# Fitting a nanobody to a BP74 domain

How can a binder cover exposed aromatic rings without stranding the charged groups beside them? This site on a BP74 N-terminal domain-containing protein consists mostly of loops and mixes both kinds of chemistry. Its hydrophobic side chains gain from being shielded from water, while its acidic ones need hydrogen-bond partners if buried.

Target sequence: MATPTRFAFTQPSSPGTEFIIELTDENTIAHARRILSGEEKNEIHVHGRIIKRTQPYNPRFSFHLDPATIRFFEIAIEVCDANMVYVEDHLDEAGGAFLPGGHWCPWDSKLTREVT

Starting nanobody: QVQLVETGGGLVQPGGSLRLSCTASGFDFIAFSMTWYRQAPGKQRELVAVISGGGDSINYTDSVRGRFTISRDNTKNMVYLQMNSLKPEDTAVYYCNVGAFNSWGQGTQVTVSS

The predicted pose of the binder on its target:
């Protein structure tokens, strides 16, 4: 069991906006730190399942990612790719034809910092 | 609503080049990845190249890597496929696609033949 650890990511398609994720798995936290240090260069993009509820650590959005589902990937799955502002603006549609299963895989996502 | 229109196909000799264009309308273009697919006679449609909404992330199927270049212009809502060193195996109808809406263009024919 690891202490919950938070990270921010951005997308070039939505500049200036941070999305905060929480990681609870020791291996996933270590993976995120390797991304930030530059040791991991391939599996660097964020994937997770949307929960349609604001978390205090991610206050700019009406949703967050389920910490248990967060993984990093290299290559997009086009059906789950969308930018964070579009997801917020169309959140009530997520989980149907848009973002089936509530899975979100913003392929241009880039981790930027560990939140202290 | 969502509309995708491919242009730039044609007949070219082996080793030649073509540039395909796709004009997109009816959706927030920058928010989504764009994909080129192709379908040769008697074969299933296959992925060729994909580019992220911001243009930062790109991937290719192995058979075209190093020969084809995908790009996008978010100010013009255009996606491009530069095809160099064309081979007869590249003969196909090429389609532009936005996967989030399962939307396709009508396709443009590329024929590589002597």
């Amino acid at each position: 069991m690891a202490t919950p650890t938070r990270f921010a990511f951005t997308q070039p398609s939505s500049p200036g906006t941070e999305f905060i994720i929480e990681l609870t798995d020791e291996n996933t936290i270590a993976h995120a730190r390797r991304i930030l240090s530059g040791e991991e260069k391939n599996e660097i993009h964020v994937h997770g399942r949307i929960i349609k509820r604001t978390q205090p650590y991610n206050p700019r959005f009406s949703f967050h990612l389920d910490p248990a589902t967060i993984r990093f990937f290299e290559i997009a799955i086009e059906v789950c790719d969308a930018n964070m502002v579009y997801v917020e603006d169309h959140l009530d549609e997520a989980g149907g034809a848009f973002l089936p299963g509530g899975h979100w895989c913003p392929w241009d996502s880039k981790l930027t910092r560990e939140v202290t | 609503q969502v509309q995708l229109v491919e242009t730039g196909g044609g007949l070219v000799q082996p080793g030649g080049s073509l540039r395909l264009s796709c004009t997109a309308s009816g959706f927030d273009f920058i928010a989504f990845s764009m994909t080129w697919y192709r379908q040769a006679p008697g074969k299933q449609r296959e992925l060729v190249a994909v580019i992220s909404g911001g243009g930062d992330s790109i991937n290719y199927t192995d058979s075209v890597r190093g020969r084809f270049t995908i790009s996008r212009d978010n100010t013009k809502n255009m996606v491009y496929l530069q095809m160099n060193s064309l081979k007869p195996e590249d003969t196909a109808v090429y389609y532009c696609n936005v996967g989030a809406f399962n939307s396709w263009g009508q396709g443009t024919q590329v024929t590589v033949s002597s």

Every structure and binding effect described here is computed, not measured. Residues are numbered sequentially along each chain, not by an antibody scheme. Mutations are always in the binder, whose recognition loops are CDR1, CDR2 and CDR3. Each candidate is built from and compared with the working design, the best so far, which initially is the starting nanobody.

## 1. Phe32 to Val

Phe32 in CDR1 rests against target Ala82 and Tyr86. What happens when it becomes valine?

Prediction: Predicted binding is much weaker, and no reliable binding arrangement emerges. Valine is hydrophobic too, but probably too short to fill the ring's place.

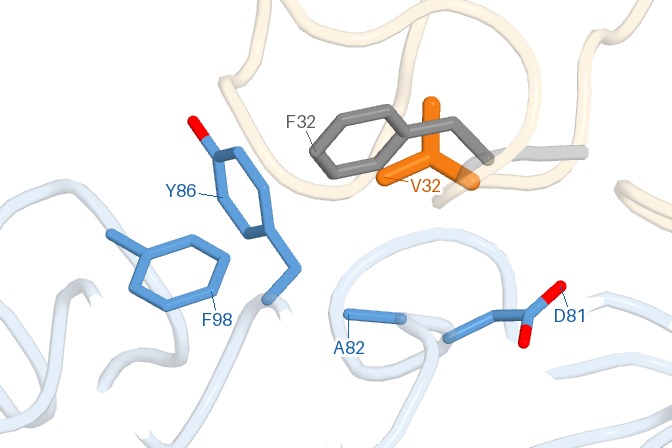
Phe32 to Val, with the old side chain gray, the new one orange, and target Asp81, Ala82, Tyr86 and Phe98 blue. These views use one predicted model apiece and draw its polar contacts as dashes; the discussion ignores those that don't recur across predictions.

## 2. Ser52 to Ala, Gly54 to Glu, Ile58 to Gln

In CDR2, Ser52 contacts target Trp107 and Asp108, Gly54 grazes target Pro12, Ser13 and Asp108, and Ile58 brushes target Trp107. How do these three mutations fare?

Prediction: The modelled interface deteriorates severely, leaving the binder's placement uncertain. Glu54 may repel target Asp108, though no single mutation can be blamed.

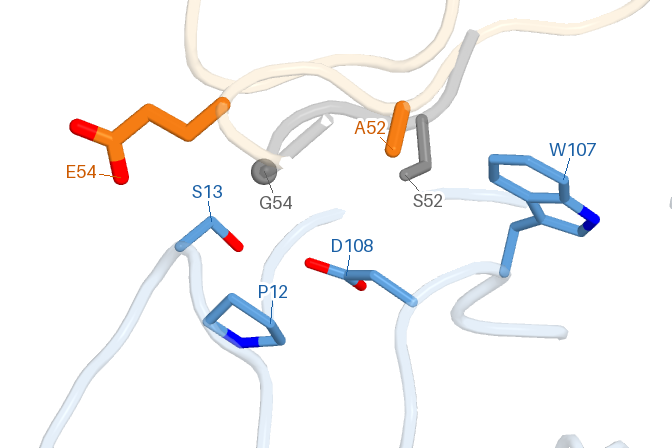
Ser52 to Ala and Gly54 to Glu near target Pro12, Ser13, Trp107 and Asp108.

## 3. Ser57 to Tyr

Ser57 in CDR2 lies against target Trp107. What does a tyrosine do here?

Prediction: The predicted effect is strongly negative. No trustworthy complex is obtained, perhaps because the broad, rigid ring cannot fit beside the tryptophan.

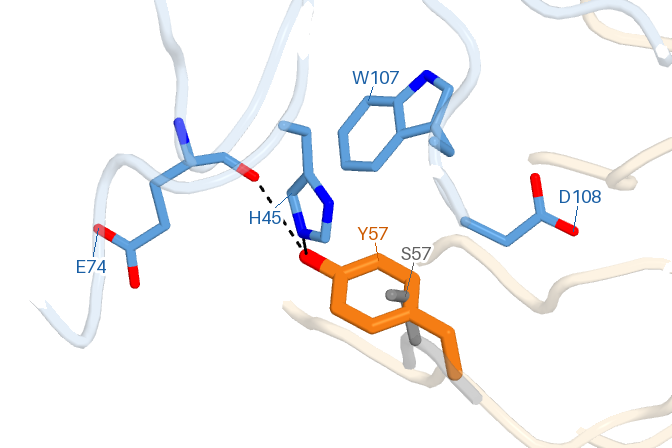
Ser57 to Tyr beside target His45, Glu74, Trp107 and Asp108.

## 4. Phe32 to Leu, Ser57 to Arg, Gly99 to Ala

Phe32 meets target Ala82 and Tyr86, Ser57 meets target Trp107, and Gly99 in CDR3 skims target Glu78 and Val79. What follows from mutating all three loops?

Prediction: This candidate comes out far behind in the prediction. Leu32 keeps the old partners, Arg57 adds a hydrogen bond to target His45, and Ala99 forms a backbone hydrogen bond with target Cys80. However, the binder shifts, parting Ser52 from target Trp107 and Asp56 from target Pro12 and Lys110. The new bonds apparently do not make up for the rearrangement.

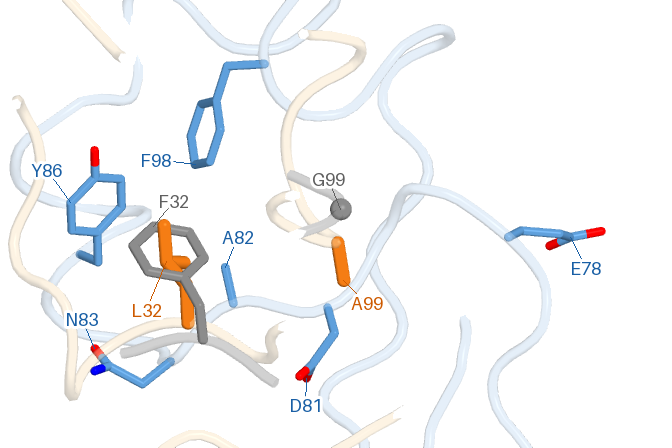
Phe32 to Leu and Gly99 to Ala among target Glu78, Asp81, Ala82 and Tyr86.

## 5. Ser57 to Val

How does valine compare with the small, polar Ser57 against target Trp107?

Prediction: Valine is predicted to diminish binding greatly, and the binder cannot be placed with confidence. Valine branches right next to the backbone, which may crowd this part of the loop.

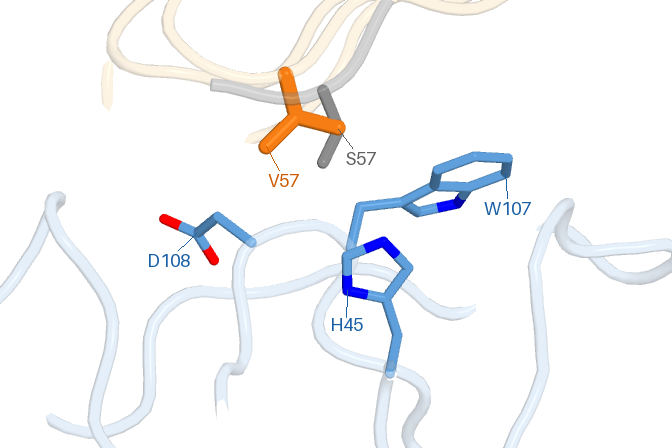
Ser57 to Val with target His45, Trp107 and Asp108.

## 6. Ser33 to Asn

Ser33 in CDR1 hydrogen-bonds to target Asp81 through both backbone and side chain. What is the effect of asparagine, another polar residue?

Prediction: The modelled interface deteriorates sharply, with no dependable geometry left to inspect. Hydrogen bonds need precise spacing, and the longer amide probably cannot stand in for serine's hydroxyl.

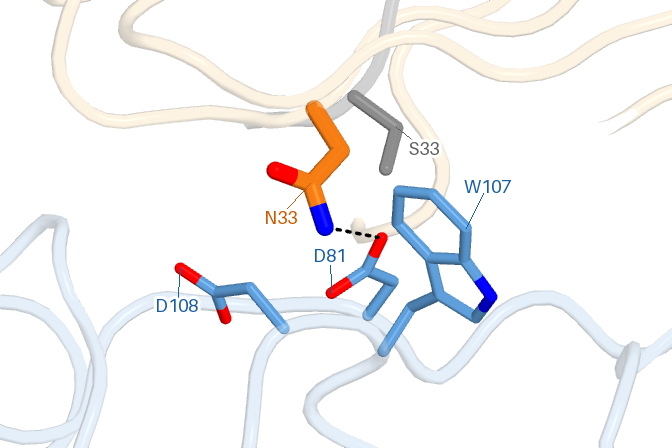
Ser33 to Asn near target Asp81, Trp107 and Asp108.

## 7. Ser57 to Leu

What if Ser57, which touches target Trp107, becomes leucine?

Prediction: Predicted binding is much stronger, and this candidate becomes the working design. Leu57 lies against both target Trp107 and Asp108, and binder Phe101 now reaches target Tyr86. The gain comes even though binder Asp56 loses its packing against target Lys110 and nears the like-charged target Asp108.

Leucine branches farther from the backbone than valine and is more flexible than tyrosine, so it may cover the tryptophan without crowding.

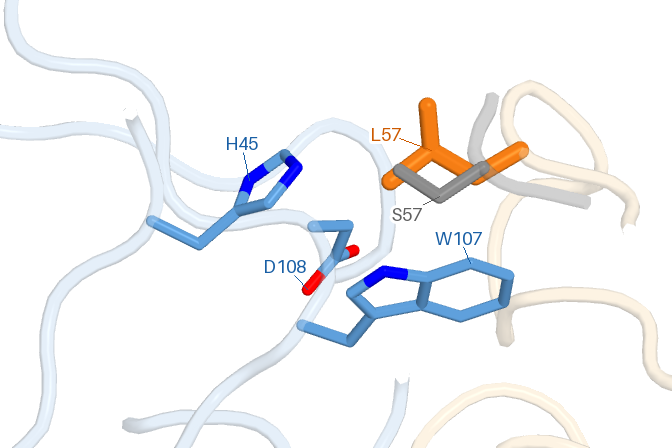
Ser57 to Leu beside target His45, Trp107 and Asp108.

## 8. Ser52 to Arg, Asn59 to Asp, Phe101 to Trp

Ser52 contacts target Trp107, Asn59 lightly touches target Ile75 and Trp107, and Phe101 in CDR3 leans on target Tyr86. What comes of two new charges and a larger ring?

Prediction: The combination has a large negative predicted effect and yields no convincing complex. Arginine may be too bulky for serine's place, but the three effects cannot be separated.

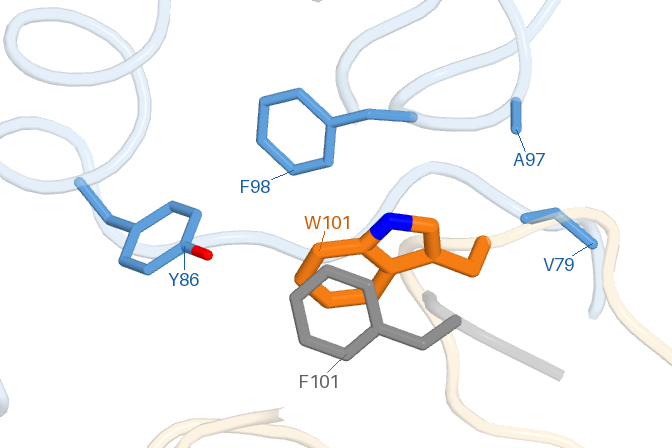
Phe101 to Trp with target Val79, Tyr86, Ala97 and Phe98.

## 9. Ala31 to His, Asn59 to Phe, Gly99 to Lys

Ala31 in CDR1 shares a backbone hydrogen bond with target Asn83 and contacts target Tyr86. Asn59 grazes target Ile75 and Trp107, as Gly99 does target Glu78 and Val79. How do larger residues fare?

Prediction: They come out far behind in the prediction. Phe59 settles on target Ile75 and Trp107, and Lys99 hydrogen-bonds to the target backbone at Ala76, Glu78, Cys80 and Asp81. Yet the binder moves, His31 has no lasting contact, and Ser33 loses its backbone bond to target Asp81. Disturbing CDR1 plausibly outweighs the gains.

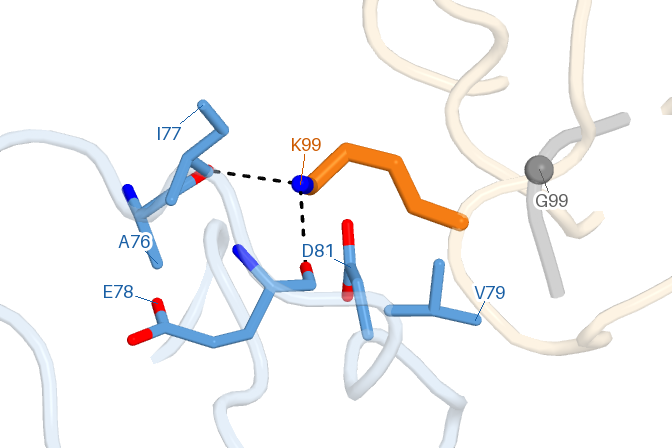
Gly99 to Lys alongside target Ala76, Ile77, Glu78, Val79 and Asp81.

## 10. Phe29 to Ile

Phe29 in CDR1 has no consistent contact with the target. What does isoleucine change, if anything?

Prediction: The modelled interface improves, and Ile29 joins Leu57 in the working design. Ile29 also makes no lasting contact, and binder Asp28 leaves target Tyr86, so the contacts do not explain the gain. An effect on the loop's own shape is possible.

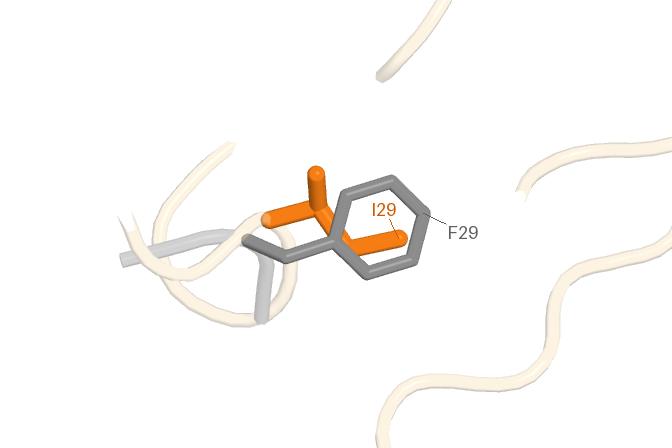
Phe29 to Ile, with no target residue near enough to draw.

## 11. Gly54 to Ser, Phe101 to Leu, Asn102 to Arg

Gly54 skims target Pro12, Ser13 and Asp108, Phe101 rests on target Tyr86, and Asn102 in CDR3 has no regular partner. What is the joint effect of these mutations?

Prediction: Together they are predicted to boost binding, and all three enter the working design. Ser54 contacts target Pro12, Leu101 retains target Tyr86, and Arg102 reaches target Ala97. Binder Val50 gains target Ala76, while Ser33 loses its backbone bond to target Asp81.

Binder Asp56 also withdraws from target Pro12 and Asp108. Less charge repulsion and wider contact may both help, but no one mutation can take the credit.

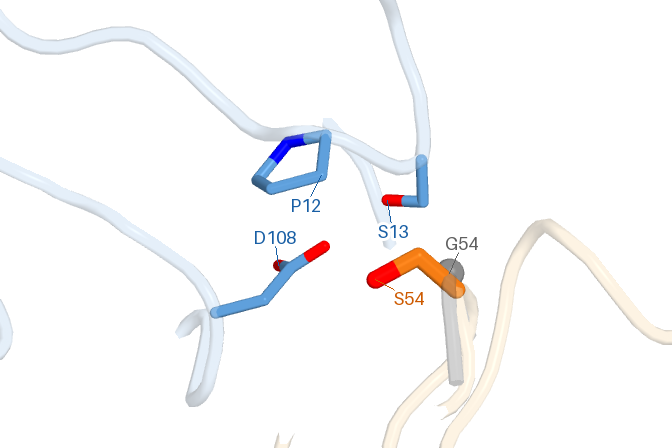
Gly54 to Ser near target Pro12, Ser13 and Asp108.

## 12. Leu57 to Pro

Leu57 sits against target Trp107. How does proline, also nonpolar, compare?

Prediction: With proline, predicted binding is far weaker. Pro57 touches target His45 and Trp107, and Ser33 regains its backbone bond. However, Val50 loses target Ala76, Ser52 loses target Trp107, and binder Ala100 loses a backbone hydrogen bond with target Glu78. Proline's constrained backbone may reshape CDR2 and alter how the binder sits.

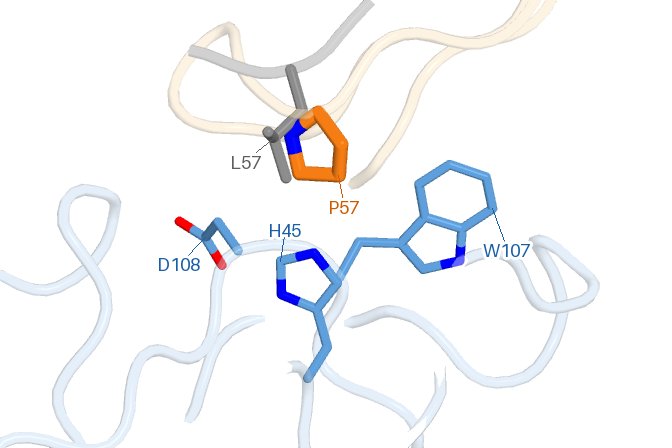
Leu57 to Pro with target His45, Trp107 and Asp108.

## 13. Ser54 to Tyr

Ser54 contacts target Pro12. What happens with a much larger tyrosine?

Prediction: Predicted binding is essentially unchanged, so Ser54 stays. Tyr54 meets the same proline and finds no new partner, suggesting that there is room here but little reward for filling it.

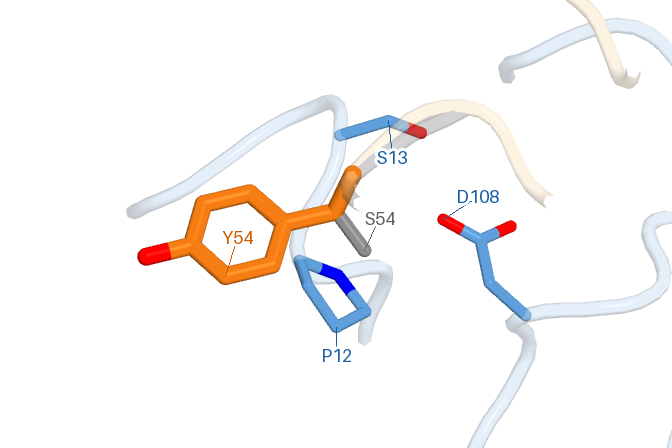
Ser54 to Tyr beside target Pro12, Ser13 and Asp108.

## 14. Ile30 to Ser, Gly99 to Trp, Leu101 to Met

Ile30 in CDR1 touches target Ser13, Gly99 brushes target Glu78 and Val79, and Leu101 lies on target Tyr86. What does redistributing their bulk do?

Prediction: The modelled interface deteriorates greatly. Trp99 presses against target Ile77, Glu78 and Val79, but Ser30 and Met101 only graze their partners. The backbone bond from Ala100 to target Glu78 also disappears, possibly because the large ring holds CDR3 away.

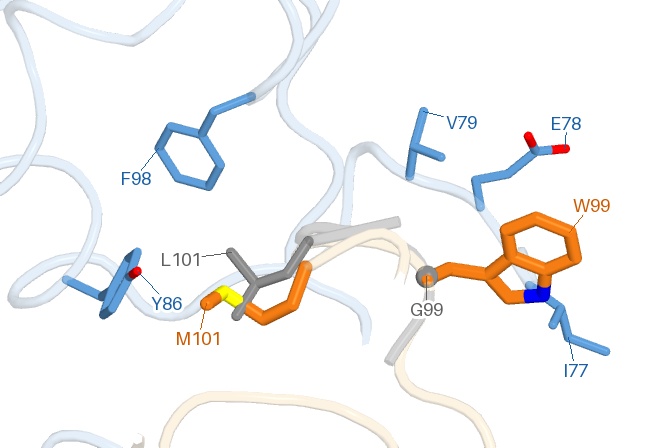
Gly99 to Trp and Leu101 to Met among target Ile77, Glu78, Val79, Tyr86 and Phe98.

## 15. Ile30 to Val, Val50 to Ile, Asn59 to Gly

Ile30 meets target Ser13, Val50 in CDR2 meets target Ala76 and Trp107, and Asn59 just reaches target Ile75 and Trp107. Where do these mutations leave the design?

Prediction: The candidate comes out about level in the prediction and is not adopted. Val30 keeps target Ser13, Ile50 contacts target Glu78 and Trp107, and Gly59 skims that tryptophan. The similar aliphatic residues seem to do similar jobs, and the Asn59 side chain may contribute little.

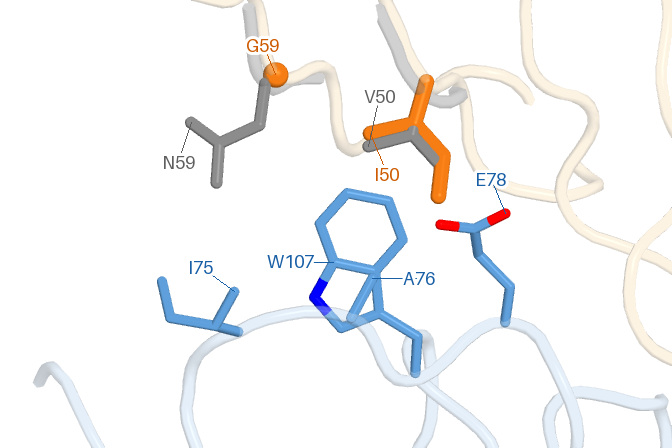
Val50 to Ile and Asn59 to Gly near target Ile75, Ala76, Glu78 and Trp107.

## 16. Ile30 to His, Ser52 to Val, Gly99 to Arg

Ile30 contacts target Ser13, Ser52 contacts target Trp107, and Gly99 lightly touches target Glu78 and Val79. How does this set fare?

Prediction: It is predicted to diminish binding severely, and the binder's position is unresolved. Arginine could in principle pair with target Glu78, but its bulk may interfere. Every candidate replacing Gly99 falls far behind, although always with other mutations present.

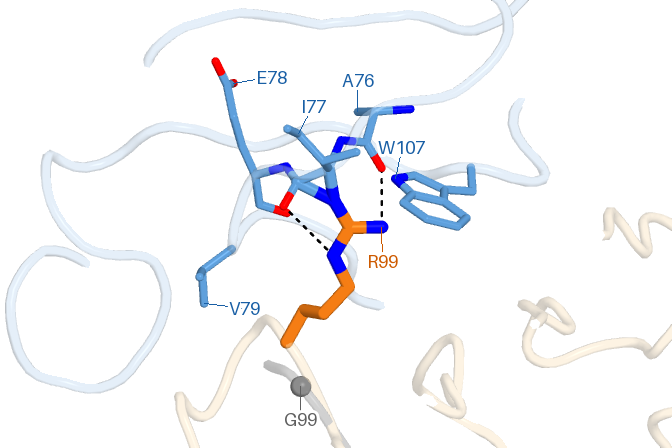
Gly99 to Arg with target Ala76, Ile77, Glu78, Val79 and Trp107.

## 17. Phe32 to Leu, Ile51 to Leu, Leu57 to Ile

Phe32 rests on target Ala82 and Tyr86, while Ile51 grazes target Trp107 and Leu57 lies against it. What results from three swaps among hydrophobic residues?

Prediction: The predicted effect is heavily negative. Leu32 and Ile57 keep the same partners, while Leu51 has no stable contact. Despite some new contacts elsewhere, Ile30 loses target Ser13, Val50 loses target Ala76, and Ala100 loses its bond to target Glu78. Isoleucine branches like the poorly tolerated valine at position 57, though the other mutations may matter as much.

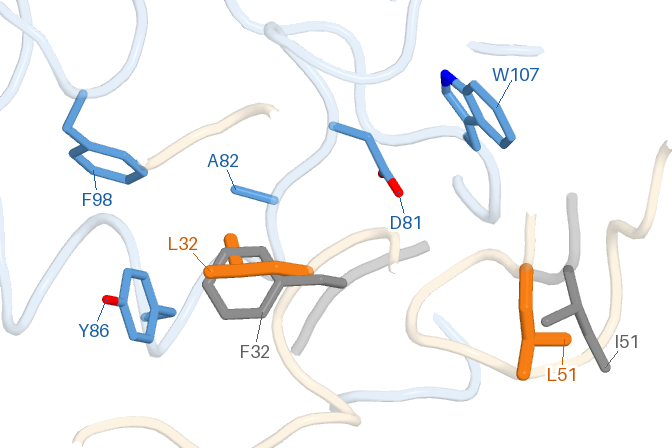
Phe32 to Leu and Ile51 to Leu with target Asp81, Ala82, Tyr86, Phe98 and Trp107.

## What this target wants from a binder

The best design is candidate 11, which carries Phe29 to Ile, Gly54 to Ser, Ser57 to Leu, Phe101 to Leu and Asn102 to Arg. Its predicted binding is much stronger than the starting nanobody's, and its interface is modelled with confidence.

Final sequence: QVQLVETGGGLVQPGGSLRLSCTASGFDIIAFSMTWYRQAPGKQRELVAVISGSGDLINYTDSVRGRFTISRDNTKNMVYLQMNSLKPEDTAVYYCNVGALRSWGQGTQVTVSS

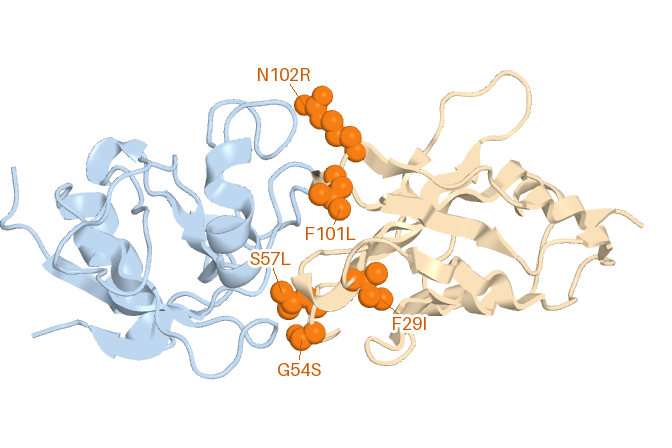
The final complex, with the target pale blue, the binder pale orange and the side chains that differ from the start as orange spheres.

The predictions favor closely fitted cover for two aromatic residues of the target. Around target Trp107 sit the binder's aliphatic Val50, small Ser52 and Leu57, the source of the largest predicted gain. Around target Tyr86 sit its Ala31, aromatic Phe32 and hydrophobic Leu101. Hydrogen bonds complete the core: binder Ser33 bonds to target Asp81, and the backbones of binder Ala31 and Ala100 pair with target Asn83 and Glu78, respectively.

The predictions also favor isoleucine at binder position 29, and Ser54, Leu101 and Arg102 as a group, with room for tyrosine at 54. They disfavor valine at 32, asparagine at 33, and tyrosine, valine or proline at 57. Less certainly, they favor keeping glycine at 99. Across the site, they give little reward for new contacts made at the expense of the existing fit.